# Tuning an antibody against a YigZ family protein

The target is a YigZ family protein from Eubacteriales, possibly a single domain of it. The binder is an antibody Fv, with its heavy and light chains each numbered sequentially.

Target sequence: MEYLSLGNSVEHEIVIQKSRFIGLTYQVSEEEEIFVCLEDARERYPNATHYCYGAVIGLDGLIQRFSDDGEPGGTAGMPILQVLLQKGLKNVLLVVVRYFGGIKLGAGGLVRAYSRCAAETVSKAGIVKMILSSRGTVTINYNLLGSVEHFLRQTGIIIQNIAYGERVEIQLLTNFDWDALSGKLTDLCSGNLEIKRLDSIYYHWE

Starting antibody: VH: EVQLQQSGAELVKPGASVKLSCTASGFTFDDESTHWVKQRPEQGLEWIGRINLEDGSTKYDPKFQGKATITADTSSNTAYLQLSSLTSEDTAVYYCARGPRLRYWGQGTTLTVSS VL: DIVLTQSQKFMSTSVGDRVSVTCKASQNNSFLLAWYQQKPGQSPKALIYSITRRFSGVPDRFTGSGSGTDFTLTISNVQSEDLAEYFCQQLFSLVYTFGGGTKLEIK

A model of the two together, with the target as the first chain:
Amino acid sequence: MEYLSLGNSVEHEIVIQKSRFIGLTYQVSEEEEIFVCLEDARERYPNATHYCYGAVIGLDGLIQRFSDDGEPGGTAGMPILQVLLQKGLKNVLLVVVRYFGGIKLGAGGLVRAYSRCAAETVSKAGIVKMILSSRGTVTINYNLLGSVEHFLRQTGIIIQNIAYGERVEIQLLTNFDWDALSGKLTDLCSGNLEIKRLDSIYYHWE
Amino acid sequence: EVQLQQSGAELVKPGASVKLSCTASGFTFDDESTHWVKQRPEQGLEWIGRINLEDGSTKYDPKFQGKATITADTSSNTAYLQLSSLTSEDTAVYYCARGPRLRYWGQGTTLTVSS
Amino acid sequence: DIVLTQSQKFMSTSVGDRVSVTCKASQNNSFLLAWYQQKPGQSPKALIYSITRRFSGVPDRFTGSGSGTDFTLTISNVQSEDLAEYFCQQLFSLVYTFGGGTKLEIK
Repeated sequence: MEYLSLGNSVEHEIVIQKSRFIGLTYQVSEEEEIFVCLEDARERYPNATHYCYGAVIGLDGLIQRFSDDGEPGGTAGMPILQVLLQKGLKNVLLVVVRYFGGIKLGAGGLVRAYSRCAAETVSKAGIVKMILSSRGTVTINYNLLGSVEHFLRQTGIIIQNIAYGERVEIQLLTNFDWDALSGKLTDLCSGNLEIKRLDSIYYHWE
Repeated sequence: EVQLQQSGAELVKPGASVKLSCTASGFTFDDESTHWVKQRPEQGLEWIGRINLEDGSTKYDPKFQGKATITADTSSNTAYLQLSSLTSEDTAVYYCARGPRLRYWGQGTTLTVSS
Repeated sequence: DIVLTQSQKFMSTSVGDRVSVTCKASQNNSFLLAWYQQKPGQSPKALIYSITRRFSGVPDRFTGSGSGTDFTLTISNVQSEDLAEYFCQQLFSLVYTFGGGTKLEIK
């Protein structure tokens, strides 16, 4: 299971006819997050003339939202959304903040400005493939840490955290088959481990 | 002047339930969510969940599903945290906080679960 | 969901110094990262939101920085009242996650 999204949250500014257009990217997975991200955008860039956006949410891309936020209808939100749709992106919110510069651009000019800002912001953020991945924990005695850590690194499994208590607890993230990984770790530790599968998350591996 | 006033300390027996409250005053506007956060003595802060006071929707950390129930009474600007099937692991200070940025925090309510 | 790691559990510094508290997220993230201060016996107090923005009333000596998965709270000109535990916090998928905390001691 995989989908395309943006790898980084970035901001990008262009200036057209003295108006500033500032693109902001947010990773979102639920529609309710749009409000939270818009509040963040308002705090980062206060008192702007418009806070327009496009969003595609869900693995099937069926939740599509946009707003012109006081720009003429169809001149901002839909252009932004179309950039996301044309790139096949999901779980993305793109906000374009505008400070009016005193020079009107007309409807065609606005469409081009919002589309350009959105496209350049997407380019700056970079497109990544999000891959359904498994998180888990492995709890072992200290004498096994070296061999387990070496195995995990050689296999390309991400060690998210190591907690040092009575035993060592390793939090890991993998896109490999969990049952196969669990079996290999059990063999490596001669059964002297506690292994738990946690949740599945989408993660970009490169 | 924004304040979050929490209910007083609780001493309860294992297996029981408890309901903690958090009343906001001095807020004038905003679609506000009220959040609950747990802090055990030897551990850091753990987010439990939140309730949106406008539409009553809730979200919980998976670790607290089945343990915690968050409700609200918008007429009194009060949120509640109910904890069920109490164990010693529930002994902690419980904070309420307001807003998506958790700007305002209550004073905390100490819950002690002891046989 | 997201794991926030504050690898420095304890730090010691002196009044007037500059200290940096680090926070690493398990995956690349948005601007929705915050920092909180908790003095002994007190409730957490909000310091920084959106990676770099100070809440009203927070002294200028507190600055936030970072991008991607690596974030830093910098305290310049450390004062004795800065004795506290510092937590990073990230919002993702409507779930709030706190780092494990960094206790700052002042000599």

The site centers on a target helix carrying E32, E33, V36, D40, E43 and R44, flanked by loop and strand residues such as S9, Q27 and E30. Its surface is largely acidic, and the light chain makes most of the starting contacts.

Every structure and binding outcome here comes from prediction, with nothing measured. Each round is built on and compared with the reference, the best design so far.

## Round 1

The first variant changes heavy R to K at position 101, and light S to H at 30, F to Y at 92 and L to Q at 94. It comes out far behind in the prediction.

In the reference, heavy R101 forms a salt bridge with target E43, while light S30, F92 and L94 meet target S9, Q27 and the E30/E32/E33 patch, respectively. The variant has no reliable placement, and no one substitution can be blamed.

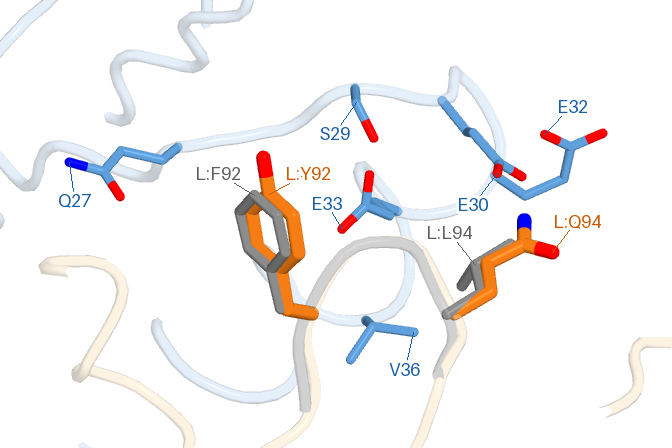
Light L to Q at 94 and F to Y at 92, overlaid on the reference pose near target Q27, E30, E32 and E33, with old side chains gray, new ones orange and target residues blue. In every panel, a dashed line is a polar contact in that particular model; the text follows the consensus of the predictions, so the two can differ.

## Round 2

Heavy R to A at position 101 joins light R to F at 53, F to N at 92 and S to T at 93. Predicted affinity falls sharply.

Alanine cannot keep the salt bridge to target E43, and asparagine offers target Q27 no aromatic face. Either might matter, but the modelled binding mode is too uncertain to say.

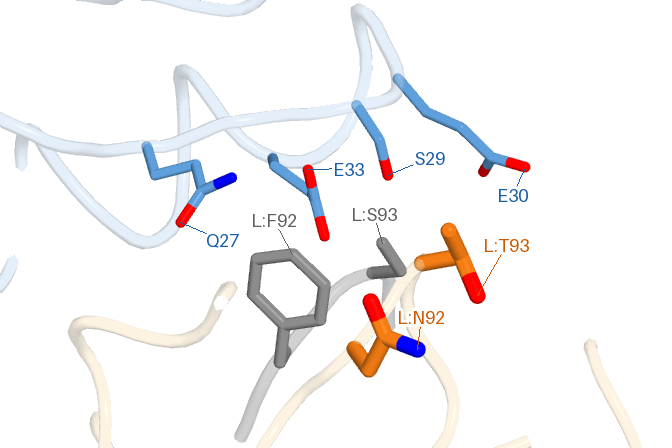
Light S to T at 93 and F to N at 92, with target Q27, S29, E30 and E33.

## Round 3

Light S to G at position 93 is computed to be favorable, and the variant becomes the reference.

Serine hydrogen-bonds to target S29 and, through its backbone, to target E33. Glycine keeps only the backbone bond, and light Q27 also loses touch with target Y203. Lost contacts do not explain a gain, though glycine may let the loop settle more comfortably.

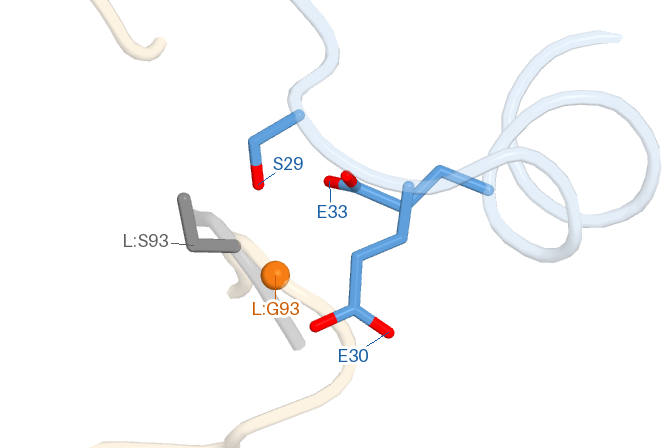
Light S to G at 93, with target S29, E30 and E33.

## Round 4

Light L to V at position 94 is predicted to destabilize the complex severely.

Leucine lies against target E30, E32 and E33, whose side chains offer nonpolar stems beneath their charged tips. With valine, the antibody finds no dependable pose. A shorter side chain that branches next to the backbone probably cannot cover the same surface.

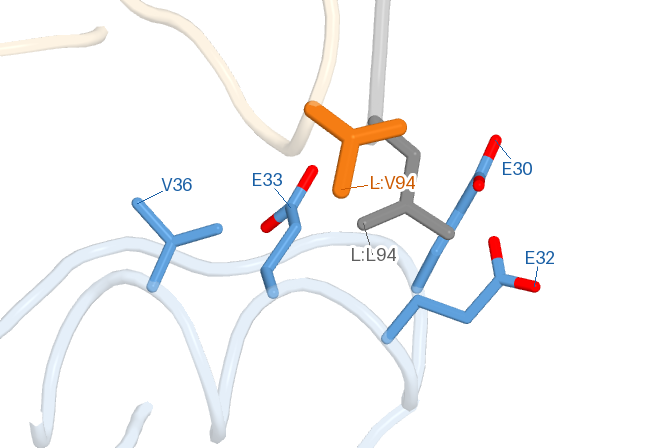
Light L to V at 94, with target E30, E32, E33 and V36.

## Round 5

The light chain takes N to L at position 29, F to G at 31, R to N at 53 and G to N at 93. The set is computed to be strongly unfavorable.

In the current reference, light F31 rests on target N8, S9 and Q27, and light R53 pairs with target E11. Removing both the ring and the charge could be costly, but the variant's placement is unresolved and the effects cannot be separated.

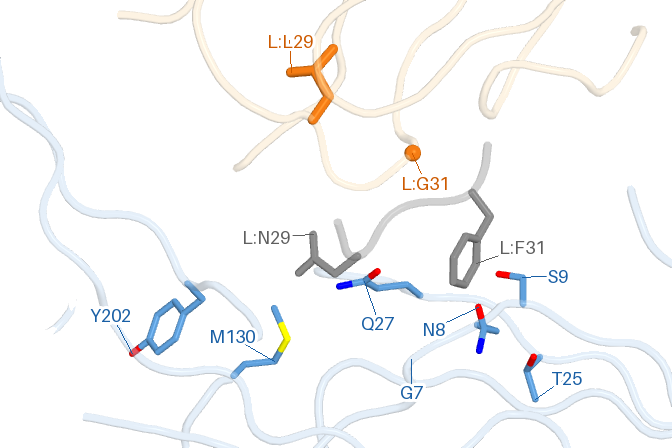
Light F to G at 31 and N to L at 29, with target N8, S9, Q27 and M130.

## Round 6

Heavy R to Y at position 101 comes with light N to I at 29, R to N at 53 and G to S at 93. Predicted affinity drops a long way.

Heavy R101 now bridges to target D40, so the variant gives up the arginines facing both target D40 and E11. It also undoes the glycine from round 3. No trustworthy pose emerges to show which loss counts most.

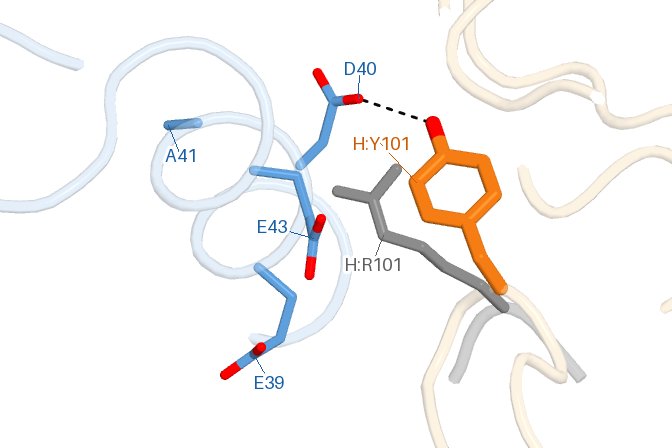
Heavy R to Y at 101, with target E39, D40 and E43.

## Round 7

Heavy D to G at position 30 leaves the prediction essentially unchanged, and the reference stays.

The aspartate sits near the like charge of target E39, while glycine makes no lasting contact. Relieving that repulsion brings no clear benefit, perhaps because water already screens it.

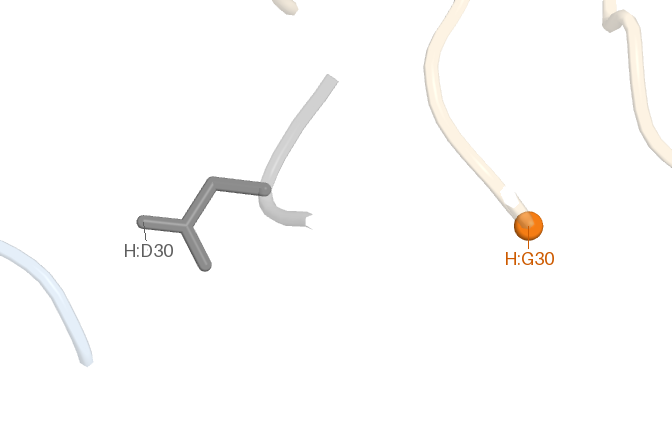
Heavy D to G at 30, with the old binder overlaid on the new pose and no target residue close enough to draw.

## Round 8

With heavy P to G at position 100, the design comes out behind in the prediction.

Proline touches target V36, a nonpolar spot on the acidic helix. Glycine loses that contact, and light L91 comes off V36 too. New contacts from light N28 to target G7 and light F31 to target L24 do not compensate, suggesting that covering V36, or keeping this loop stiff, matters more.

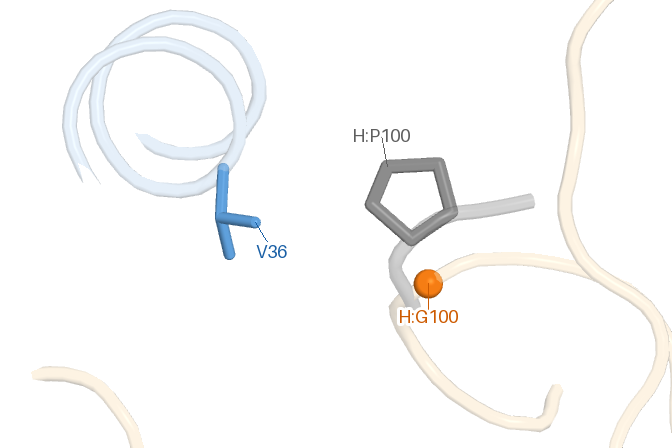
Heavy P to G at 100, with target V36.

## Round 9

Light R to Y at position 53 is predicted to stabilize the complex and is carried forward.

Arginine forms a salt bridge with target E11 but also lies against the positive target R44. Tyrosine hydrogen-bonds to E11 and still leans on R44, which light Y49 now contacts as well. The likely advantage is that a neutral ring with a hydroxyl serves both neighbors without repelling either.

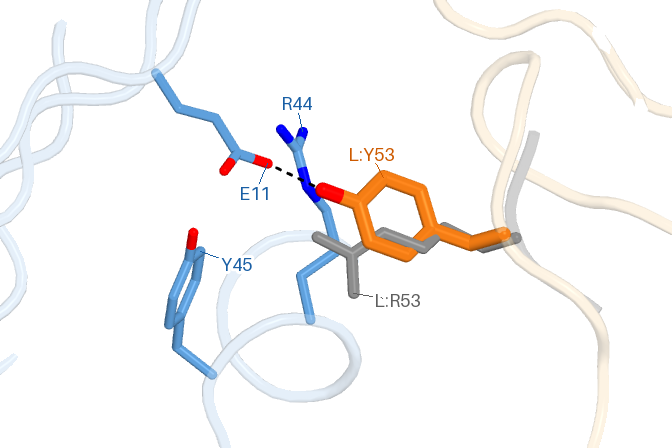
Light R to Y at 53, with target E11, R44 and Y45.

## Round 10

This variant combines heavy S to K at position 57 and R to T at 101 with light N to Y at 28 and Y to S at 49. Predicted affinity falls.

Heavy T101 replaces salt bridges to target D40 and E43 with a hydrogen bond to E43. Light Y28 abandons asparagine's hydrogen bonds with target H204 for target L6, Q27 and M130, and light S49 loses the ring that covered target E43 and R44. Heavy R50 and K59 also lose their salt bridges, so the cost may be widely spread.

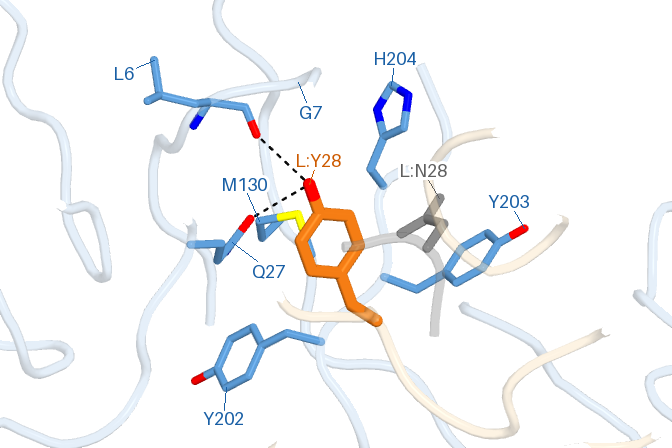
Light N to Y at 28, with target L6, Q27, M130, Y203 and H204.

## Round 11

Heavy S to K at position 57 and R to H at 101 accompany light F to W at 31 and F to Y at 55. The variant comes out ahead in the prediction and becomes the reference.

Light W31 keeps phenylalanine's contacts with target N8, S9 and Q27 and extends to L6, G7, T25 and Y26. Light Y55 newly reaches target E43, heavy H101 trades its salt bridges for a hydrogen bond to target D40, and heavy K57 has no stable partner. The broader indole ring is an appealing explanation, but it is not tested alone.

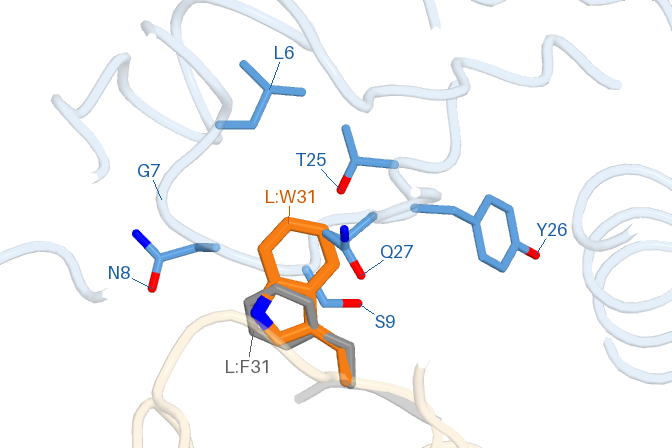
Light F to W at 31, with target L6 through S9 and T25 through Q27.

## Round 12

Light N to S at position 29 is computed to be highly unfavorable.

Asparagine nestles against target Q27 and M130, whereas serine only grazes Q27. Neighboring light N28 also loses a backbone hydrogen bond to target H204. Asparagine therefore seems both to fill this space and to help position the loop.

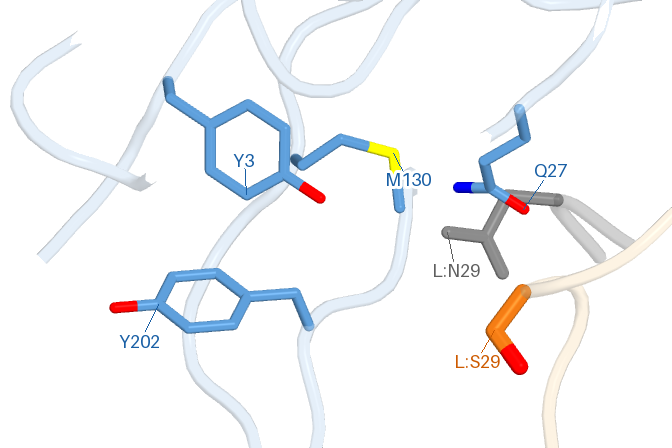
Light N to S at 29, with target Q27, M130 and Y202.

## Round 13

Heavy K to Y at position 59 is paired with light Y to D at 53, L to V at 91 and F to Y at 92. The result lands far behind in the prediction.

The variant removes the lysine that pairs with target E30, puts an acid where tyrosine met target E11, and shortens the side chain covering target V36. Each is a plausible liability, but no convincing complex is modelled.

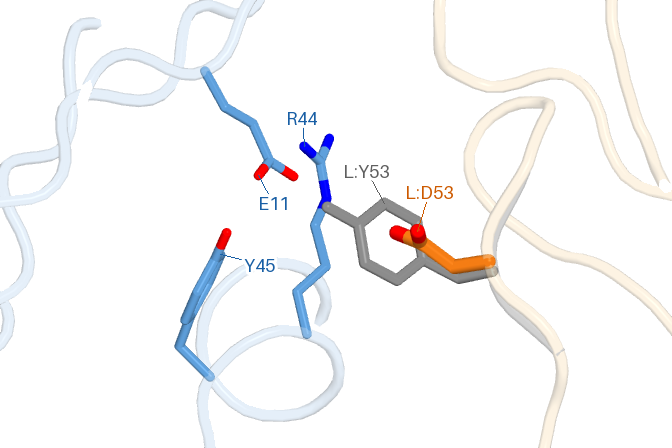
Light Y to D at 53, overlaid on the reference pose with target E11, R44 and Y45.

## Round 14

Predicted affinity falls with heavy K to D at position 59.

Lysine's salt bridge to target E30 disappears, and aspartate holds no contact of its own, as expected for an acid near an acid. Heavy K57 picks up a salt bridge to target E32, apparently too little to make up the loss.

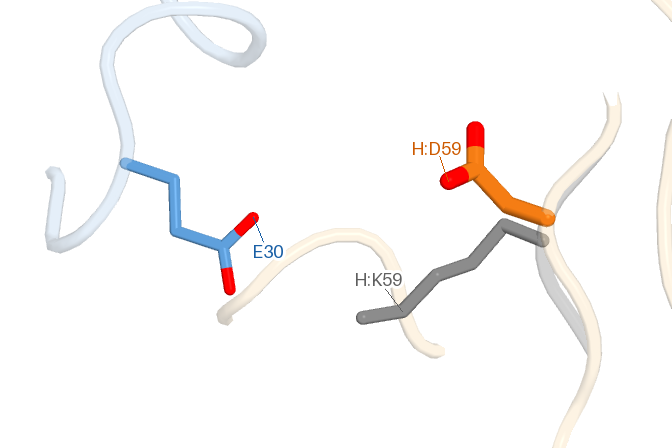
Heavy K to D at 59, with target E30.

## Round 15

Light Y to N at position 53 is predicted to destabilize the complex greatly.

Tyrosine's hydrogen bond to target E11 and its contact with target R44 both vanish. Asparagine is polar but probably too short to reach them, unlike either tyrosine or arginine. This substitution may also have contributed in rounds 5 and 6.

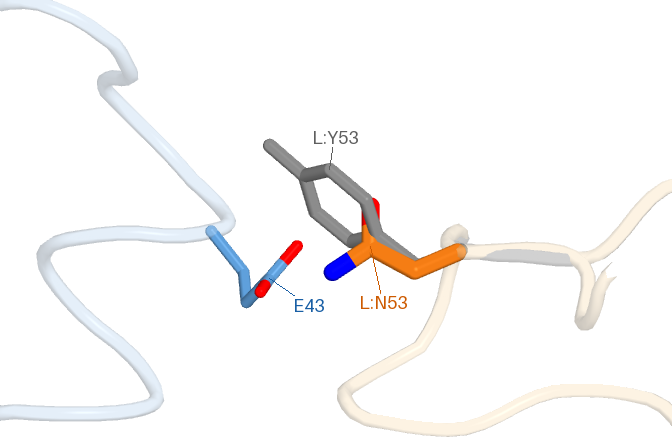
Light Y to N at 53, with the old binder overlaid on the new pose and target E43 drawn.

## Round 16

Heavy S to D at position 33 and L to P at 102 go in with light F to Y at 92. Predicted affinity rises, and all three are kept.

Light Y92 contacts target V28 and S29, where phenylalanine met Q27. Heavy D33 just brushes target V36, heavy P102 stays clear of the target, and heavy K57 gains a salt bridge to target E32. Credit cannot be divided, but light Y92, also present in rounds 1 and 13, is evidently tolerated in this setting.

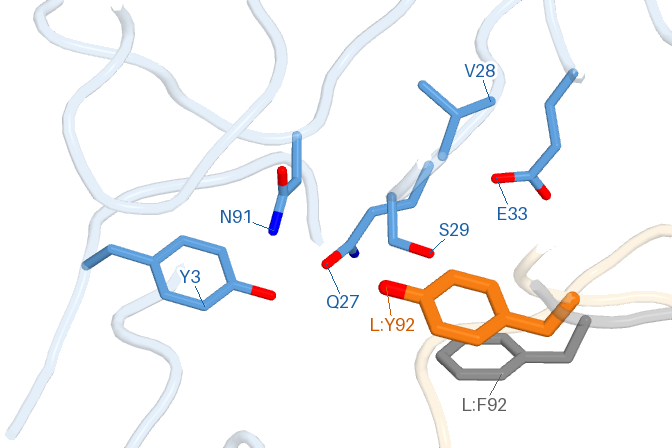
Light F to Y at 92, with target Q27, V28, S29 and E33.

## What this target wants

The round 16 design is the best overall, with a confidently modelled interface and predicted binding far ahead of the start. It carries heavy D33, K57, H101 and P102, and light W31, Y53, Y55, Y92 and G93.

Final antibody: VH: EVQLQQSGAELVKPGASVKLSCTASGFTFDDEDTHWVKQRPEQGLEWIGRINLEDGKTKYDPKFQGKATITADTSSNTAYLQLSSLTSEDTAVYYCARGPHPRYWGQGTTLTVSS VL: DIVLTQSQKFMSTSVGDRVSVTCKASQNNSWLLAWYQQKPGQSPKALIYSITYRYSGVPDRFTGSGSGTDFTLTISNVQSEDLAEYFCQQLYGLVYTFGGGTKLEIK

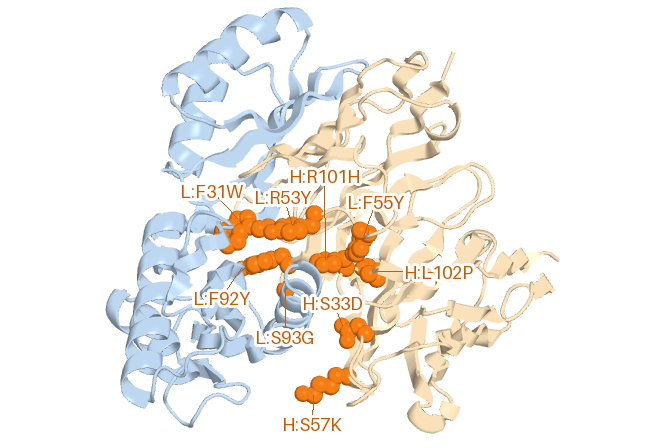
The final complex, with the target pale blue, the binder pale orange and side chains that differ from the start as orange spheres.

The clearest evidence comes from single substitutions. The predictions favor tyrosine at light 53 to span target E11 and R44, asparagine at light 29 against target Q27 and M130, glycine at light 93, and leucine at light 94 over target E32 and E33. On the heavy chain, they favor proline at 100 and a positive charge at 59 facing target E30.

Other preferences rest on grouped substitutions: a broad aromatic ring at light 31, tyrosines at light 55 and 92, histidine at heavy 101 beside target D40, and lysine at heavy 57 near target E32.

The predictions argue against shortening the side chains at light 29, 53 or 94, putting glycine at heavy 100, or reversing the charge at heavy 59. Acidic as the site is, they favor positive charge where it has an acidic partner, and a neutral polar ring where target R44 lies alongside.